Notebook: changes to a nanobody against Cas2

A lysine stands out at this site: a positively charged side chain on a helix of the target, with an aspartate and a methionine close by. The target is the CRISPR-associated endonuclease Cas2 from Gluconobacter, and the binder is a nanobody. Every structure and binding effect below is computed, not measured, and may be wrong.

Target sequence: MTSWIVSYDLRNAEGSQDYQPLWDYLKAHGAHRVQKSLWFLASPLSAKDLTKMLQSLIHPKDRILVAELVTNSWWVNAMPGTNDWVKANPPSR
Starting binder sequence: EVQLQASGGGLVQAGGSLRLSCAASGSFLRLLIRAWYRQSPGKERELVAKSQSRWLTYADSVKGRFTISNDAAKNTVDLQMNSLKPEDTAVYYCNAEVLAIDGGELIVAEVWGQGTQVTVSS

Backbone model:
Amino acid sequence: MTSWIVSYDLRNAEGSQDYQPLWDYLKAHGAHRVQKSLWFLASPLSAKDLTKMLQSLIHPKDRILVAELVTNSWWVNAMPGTNDWVKANPPSR
Amino acid sequence: EVQLQASGGGLVQAGGSLRLSCAASGSFLRLLIRAWYRQSPGKERELVAKSQSRWLTYADSVKGRFTISNDAAKNTVDLQMNSLKPEDTAVYYCNAEVLAIDGGELIVAEVWGQGTQVTVSS
């Protein structure tokens, strides 16, 4: 299991039913929303394969970035529960 | 191992219709992106139709005539081809990205089916 940063830029409104598969995936895998369009997600997938998995749930022209969350990371005013999530899903390095 | 089996090709008169079907089999968890490509002799393989989430993409040359559809329960992706033209003559290939386990690792892999010939006579 690796802890990932997931960031996206969706061309349709996030409240659209068109993105329900993305929200269902994030919920089912215990993802935590840190910022409006940025989540922490634990996954055994590589960065490449997690990107392909998430890309399959969004518009072909939507933007998505996946990066490893490492111990040398810092945030200010993250959404509530971020510190608890990282404690439960610590970076591997 | 995942295999894609394309079927439904054949010979048809111009203006006619064919329905191609692609069935996935083997050990995989789910199909992600599904697509149909085609290749005519002497030309590069080109995308015909792609299904990604709730969005469908079509080549300009087939818009309004071809329809891609999925059946999640049967793990199939079909291409309904109407108003066929001689220019649609090609070998048609189905393609998918699949979520699978390989050597104990969860991965996303790309898989290609064998081609099915579509010939449209004038």

Numbering runs straight along each chain and follows no antibody scheme. The lysine is the target's K52, with D49 and M53 beside it. In the starting model, binder V108, in CDR3, packs on D49 and K52 and makes a backbone hydrogen bond to D49. L106, also in CDR3, covers the target's P44 and L45. In CDR1, L32 sits against M53 and S56, and I33 against S56. In CDR2, W55 lies across D18, Y19, I58, H59 and P60, while Q52, S53 and R54 hydrogen-bond to the target's loop and helix backbone. Each step is compared with the incumbent, the best design so far.

Step 1. Changes R30S (CDR1) and W55Y (CDR2). The R30S/W55Y variant is predicted to lose a great deal of affinity for the target, so the incumbent stays. R30 only grazes the target's M53 and L57, but W55 covers five target residues. With both changed, the model finds no trustworthy placement. Tyrosine is aromatic but smaller than tryptophan, which may leave that broad patch poorly filled; the pair cannot be separated.

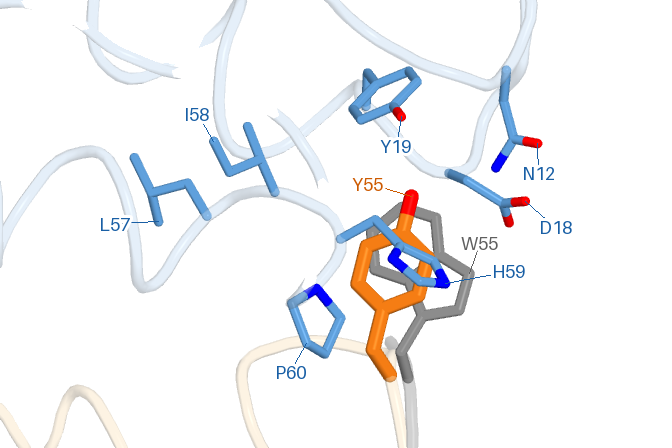
Binder W55Y laid onto the earlier design's pose, old side chain gray, new one orange, and target residues including D18, Y19, H59 and P60 blue. Each close-up shows one of several predicted models, with close polar atoms joined by dashes; the description keeps to bonds found in a majority of the models.

Step 2. Let's talk about R30G and I33D, both in CDR1. Together they are predicted to hurt binding to the target badly, and the incumbent stays. I33 packs on the target's S56, and R30 touches M53 and L57 lightly. No reliable pose survives the changes. Aspartate puts a charge where a greasy side chain was packing, a likely problem, though R30G may share the blame.

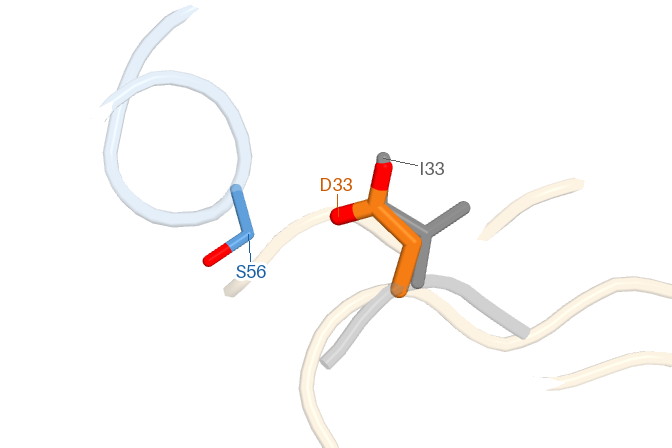
Close-up of binder I33D beside the target's S56.

Step 3. Outcome of A100L and I107V, both in CDR3: the complex with the target is predicted to be about as stable as before, and the incumbent stays. Residue 100 has no steady contact with the target as alanine or as leucine. Residue 107 brushes L45 and D49 either way. R54 also comes to rest on P21. Isoleucine and valine are both nonpolar and close in size, which fits the small effect.

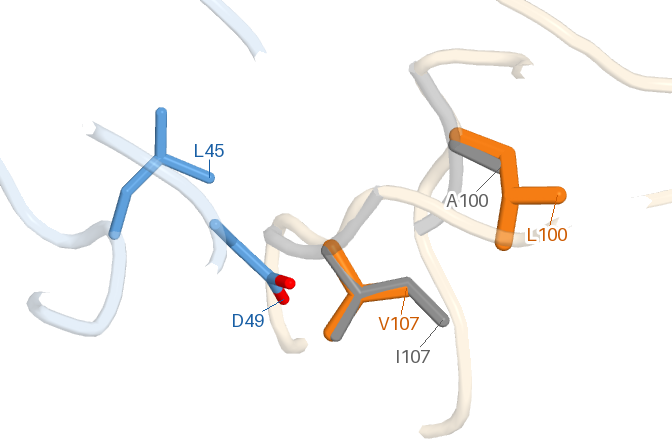
Close-up of binder I107V and A100L near the target's L45 and D49.

Step 4. Re: L106F and V108T in CDR3, this binder is predicted to hold the target more loosely, and the incumbent stays. Yet F106 still packs on P44 and L45, and T108 keeps its backbone bond to D49 while adding a side-chain one. Elsewhere, R30 packs on M53, R54 on P21, and binder E97 forms a salt bridge with K52. The contacts do not explain the loss; extra ones are no guarantee of a better prediction.

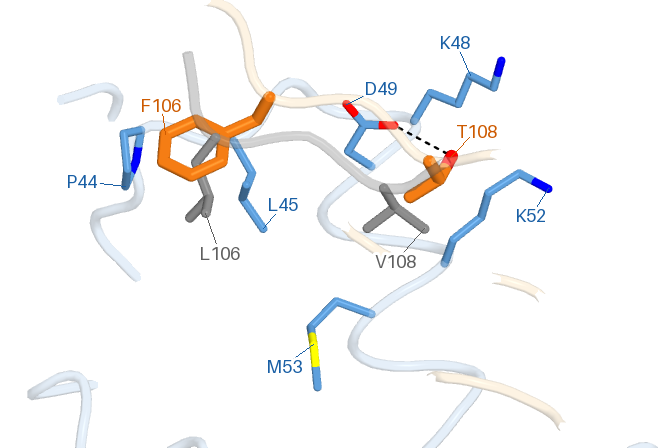
Close-up of binder V108T and L106F, with target residues including P44, L45, D49 and K52.

Step 5. Changes L32T (CDR1), R54S (CDR2), L106W and I107M (both CDR3). This variant is predicted to lose much of its affinity for the target, and the incumbent stays. Before, L32 packs on M53 and S56, R54 bonds to the backbone of Q17 and packs on D18, and L106 covers P44 and L45. Afterwards the modelled pose can't be relied on. Threonine is more polar than leucine and may suit M53 less, but four changes at once leave the cause open.

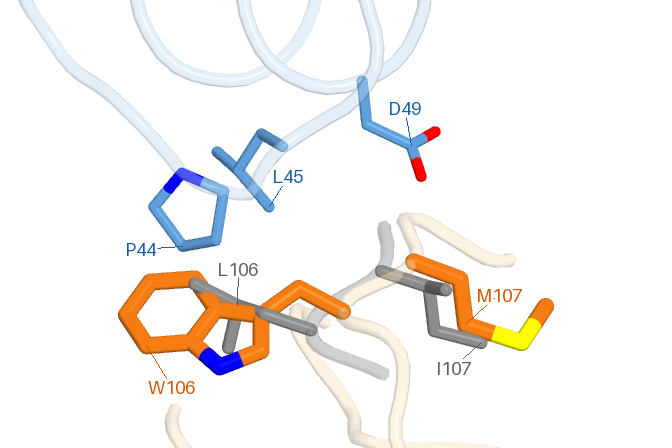
Close-up of binder L106W and I107M with the target's P44, L45 and D49.

Step 6. Let's talk about L99E and I107V in CDR3. They are predicted to make no real difference to binding, and the incumbent stays. L99 lightly touches the target's L45 and M53; E99 keeps only the touch on M53. V107 brushes L45 and D49 just as isoleucine does. So little contact is at stake that a small effect is reasonable.

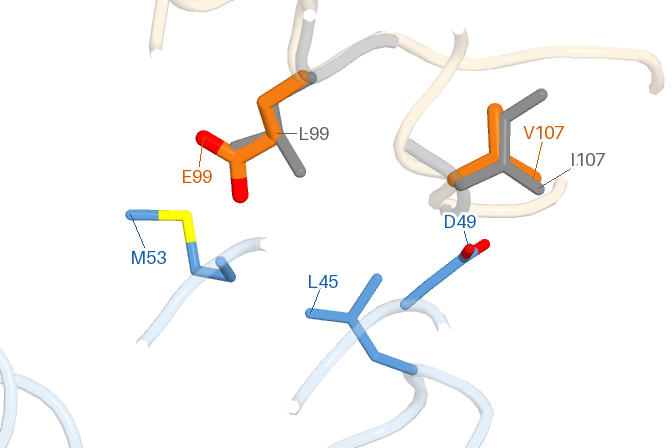
Close-up of binder L99E and I107V with the target's L45, D49 and M53.

Step 7. Outcome of E97L and L99E in CDR3: the pair is predicted to stabilize the complex with the target, and the new design becomes the incumbent. E97 only grazes K52, whereas L97 packs on it. E99 now packs on M53, and V108 reaches M53 too. Leucine gives up the charge attraction to lysine, but probably gains by lying along the nonpolar part of that long side chain. L99E made little difference alongside I107V, which hints at E97L without proving it.

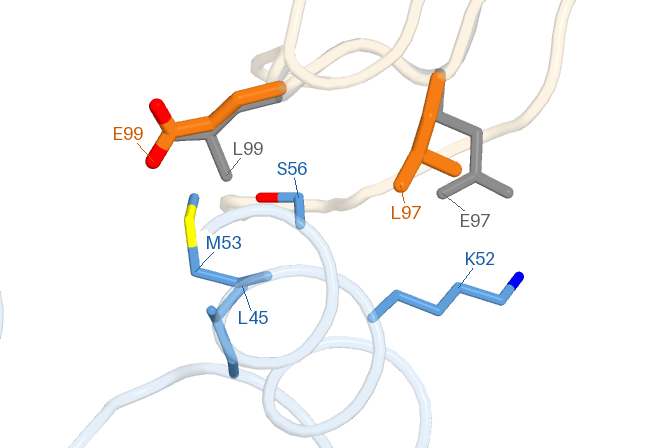
Close-up of binder L99E and E97L with the target's L45, K52, M53 and S56.

Step 8. Re: S53N and T57N in CDR2 with L97V and I107L in CDR3, this binder is predicted to hold the target far more loosely, and the incumbent stays. S53 gives up its hydrogen bonds to S56 and L57, and N53 packs on P21 instead. V97 no longer holds K52. R54 trades its bond to Q17 for a salt bridge with D18, and L32 regains S56. Valine is shorter than leucine, which may be why K52 is lost; the other changes could matter as much.

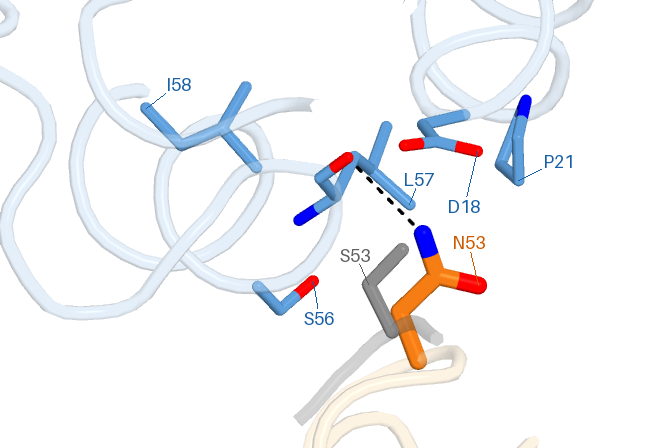
Close-up of binder S53N with target residues D18, P21, S56, L57 and I58.

Step 9. Changes S53L and R54Y in CDR2, L97F and L106V in CDR3. The variant is predicted to lose much of its affinity for the target, and the incumbent stays. L53 packs on P21 and L57 but lacks serine's hydrogen bonds. Y54 packs on D18 and P21 without the bond to Q17. F97 still covers K52, while V106 keeps L45 and drops P44. Valine's smaller size may account for that last gap, but no single change can be blamed.

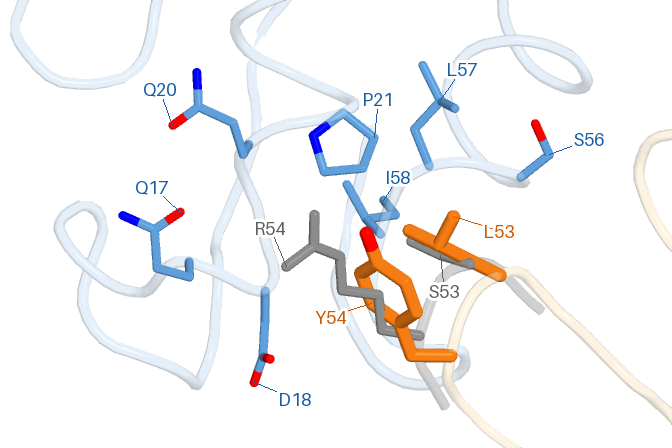
Close-up of binder S53L and R54Y with target residues including Q17, D18, P21 and L57.

Step 10. Let's talk about S53R in CDR2 with L97A, L106S and V108I in CDR3. The set is predicted to hurt binding to the target severely, and the incumbent stays. It touches the contacts to S56 and L57, to K52, to P44 and L45, and to the D49–M53 stretch, and the model no longer gives a dependable pose. Alanine and serine are much smaller than the leucines they replace, so lost nonpolar cover is a plausible contributor.

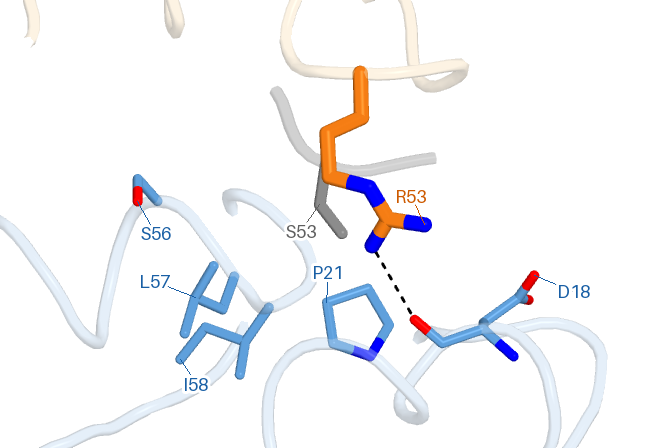
Close-up of binder S53R with target residues D18, P21, S56, L57 and I58.

Step 11. Outcome of L32F (CDR1) and W55Y (CDR2): the complex with the target is predicted to be strongly destabilized, and the incumbent stays. L32 packs on M53, and W55 again spans D18, Y19, I58, H59 and P60. Neither replacement has a pose worth reading. Tyrosine's smaller ring may again fall short, but L32F is an equally open suspect.

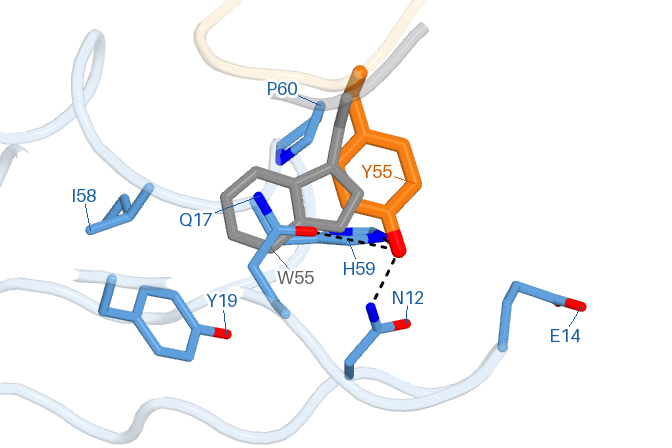
Close-up of binder W55Y with target residues including Y19, I58, H59 and P60.

Step 12. Re: E99N and L106I in CDR3, this binder is predicted to hold the target more loosely, and the incumbent stays. N99 still packs on M53. I106 only skims L45 and has left P44. Isoleucine is as greasy as leucine but differently shaped, so the fit, rather than the polarity, may be what suffers.

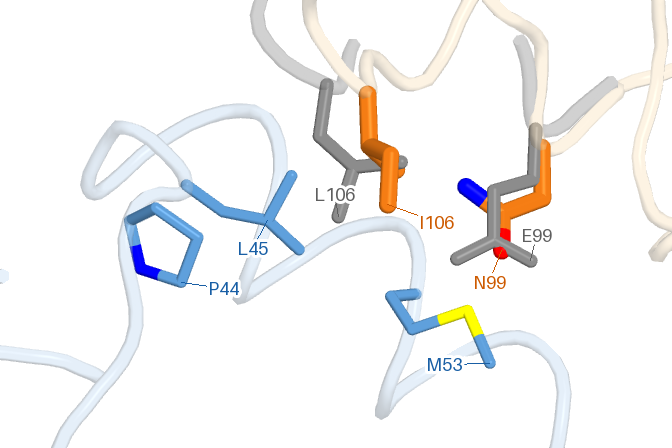
Close-up of binder L106I and E99N with the target's P44, L45 and M53.

Step 13. Changes I101Y, D102R, I107V and E110D, all in CDR3. The variant is predicted to gain affinity for the target and becomes the incumbent. Residues 101, 102 and 110 have no steady contact with the target before or after, and V107 brushes L45 and D49 as isoleucine did. The contacts don't show where the gain comes from.

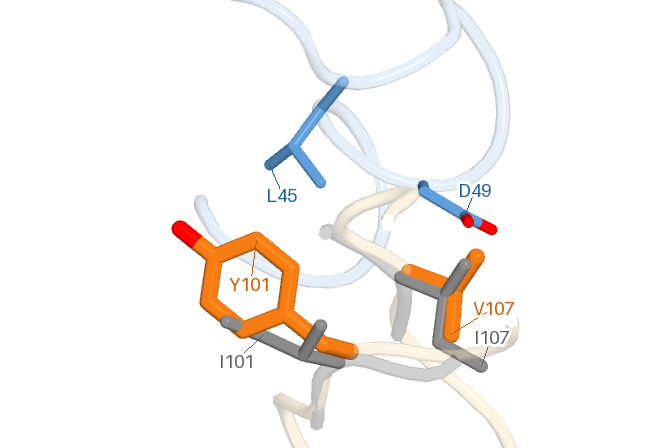
Close-up of binder I107V and I101Y near the target's L45 and D49.

Step 14. Let's talk about R30G in CDR1 with E99L, Y101R and E105D in CDR3. Together they are predicted to hurt binding to the target, and the incumbent stays. R30 lightly touches Y25, H29 and M53; G30 has no side chain to do so. L99 loses M53, and V108 stops packing on L45 and M53. Residues 101 and 105 touch nothing steadily either way. The thinner cover over M53 may explain part of the loss.

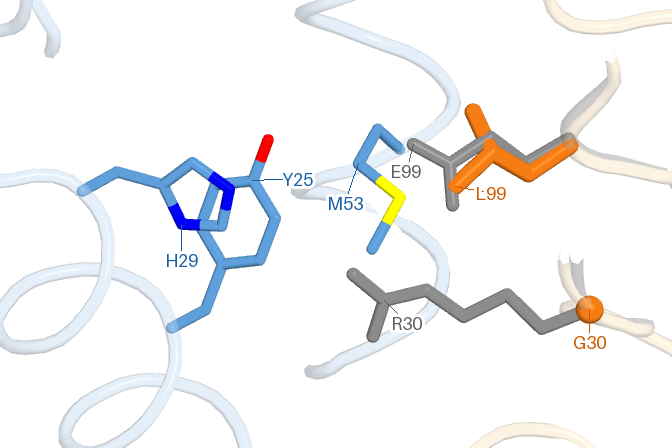
Close-up of binder R30G and E99L with the target's Y25, H29 and M53.

Step 15. Outcome of S53P (CDR2) and A100L (CDR3): the complex with the target is predicted to be more stable, and this design becomes the incumbent. In the incumbent it replaces, S53 merely packs on L57; P53 lightly touches P21, S56 and L57. Q52 gains a hydrogen bond to the backbone of S56 but stops packing on S56 and P60, and R54 now packs on P21. Nonpolar proline may suit P21 and L57, though the share of each change is unknown.

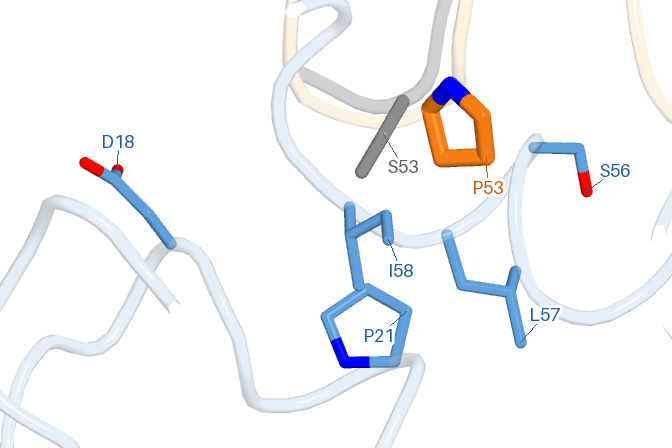
Close-up of binder S53P with target residues D18, P21, S56, L57 and I58.

Step 16. Re: R54S (CDR2) and L97Y (CDR3), this binder is predicted to hold the target about as well as the incumbent, which stays. S54 bonds to the backbone of D18 instead of Q17 and still packs on D18, but leaves P21. Y97 packs on K52 as leucine does. W55 adds L57, and V108 adds a backbone bond to K52. Small, polar serine can still hydrogen-bond, which may help limit the cost.

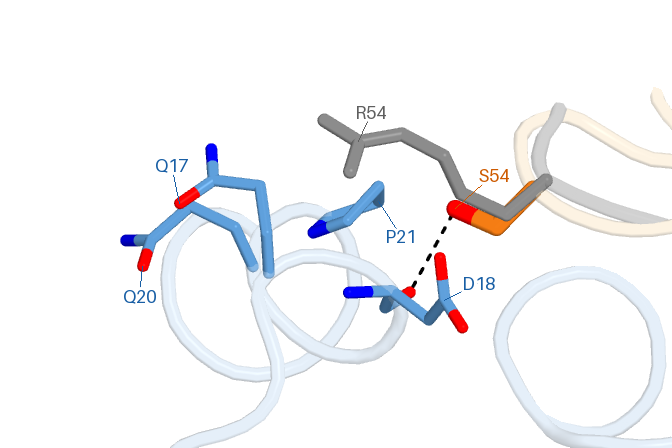
Close-up of binder R54S with the target's Q17, D18, Q20 and P21.

Step 17. Changes V107Y and V108K in CDR3. The variant is predicted to lose much of its affinity for the target, and the incumbent stays. V107 only brushes L45 and D49, but V108 packs on L45, D49, K52 and M53 and makes a backbone bond to D49. No dependable pose remains. A lysine at 108 would bring positive charge close to K52, a likely clash of like charges, though the bulky tyrosine next door may also contribute.

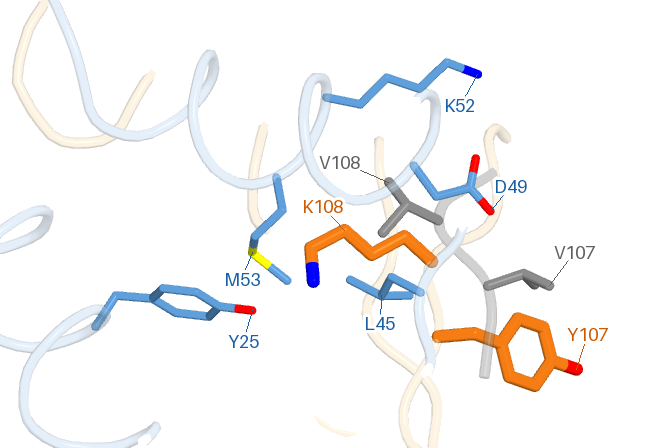
Binder V108K and V107Y laid onto the earlier design's pose, with target residues including L45, D49, K52 and M53.

The incumbent after the last step is the design from step 15, predicted to bind far better than the start.

Final binder sequence: EVQLQASGGGLVQAGGSLRLSCAASGSFLRLLIRAWYRQSPGKERELVAKSQPRWLTYADSVKGRFTISNDAAKNTVDLQMNSLKPEDTAVYYCNALVELYRGGELVVADVWGQGTQVTVSS

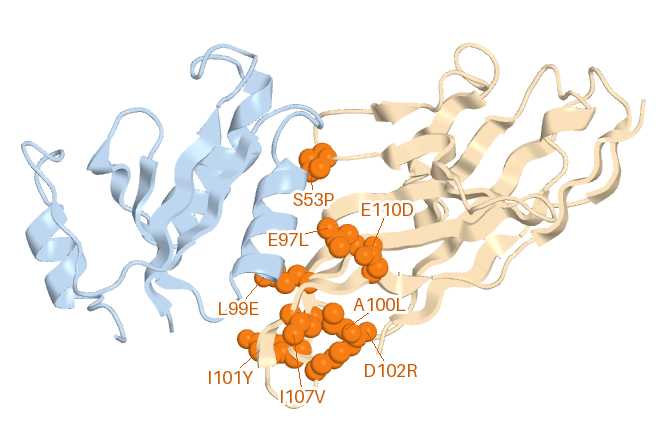
The whole final complex, target pale blue and binder pale orange, with the side chains that differ from the start as orange spheres.

What this target wants from a binder, as far as the predictions go, is nonpolar cover along its helix, a broad aromatic at the far end, and hydrogen bonds between them. Around K52, they favor leucine at binder position 97; tyrosine is about as good in the one pairing tried, while valine and alanine appear only in losing sets. Valine at 108 covers L45, D49, K52 and M53, and threonine, isoleucine and lysine there all came with losses. Leucine at 106 suits P44 and L45, and all five replacements, larger or smaller, sat in weaker variants. Glutamate at 99 is favored for packing on M53.

In CDR1, the predictions favor keeping nonpolar L32 and I33, and leaving R30 alone. In CDR2, they favor tryptophan at 55 over D18, Y19, I58, H59 and P60, and Q52 for its hydrogen bonds to the target's backbone. Proline at 53 does better than asparagine, leucine or arginine did in their sets. Position 54 wants a side chain that can hydrogen-bond near Q17 and D18; arginine does this, and serine may.

Avoid charge in the packed spots at 33 and 108, and avoid trimming the leucines at 97 and 106. Most of these changes were tried in company, so each lesson is a lean, not a proof. The gain from step 13, at positions that mostly don't touch the target, remains unexplained.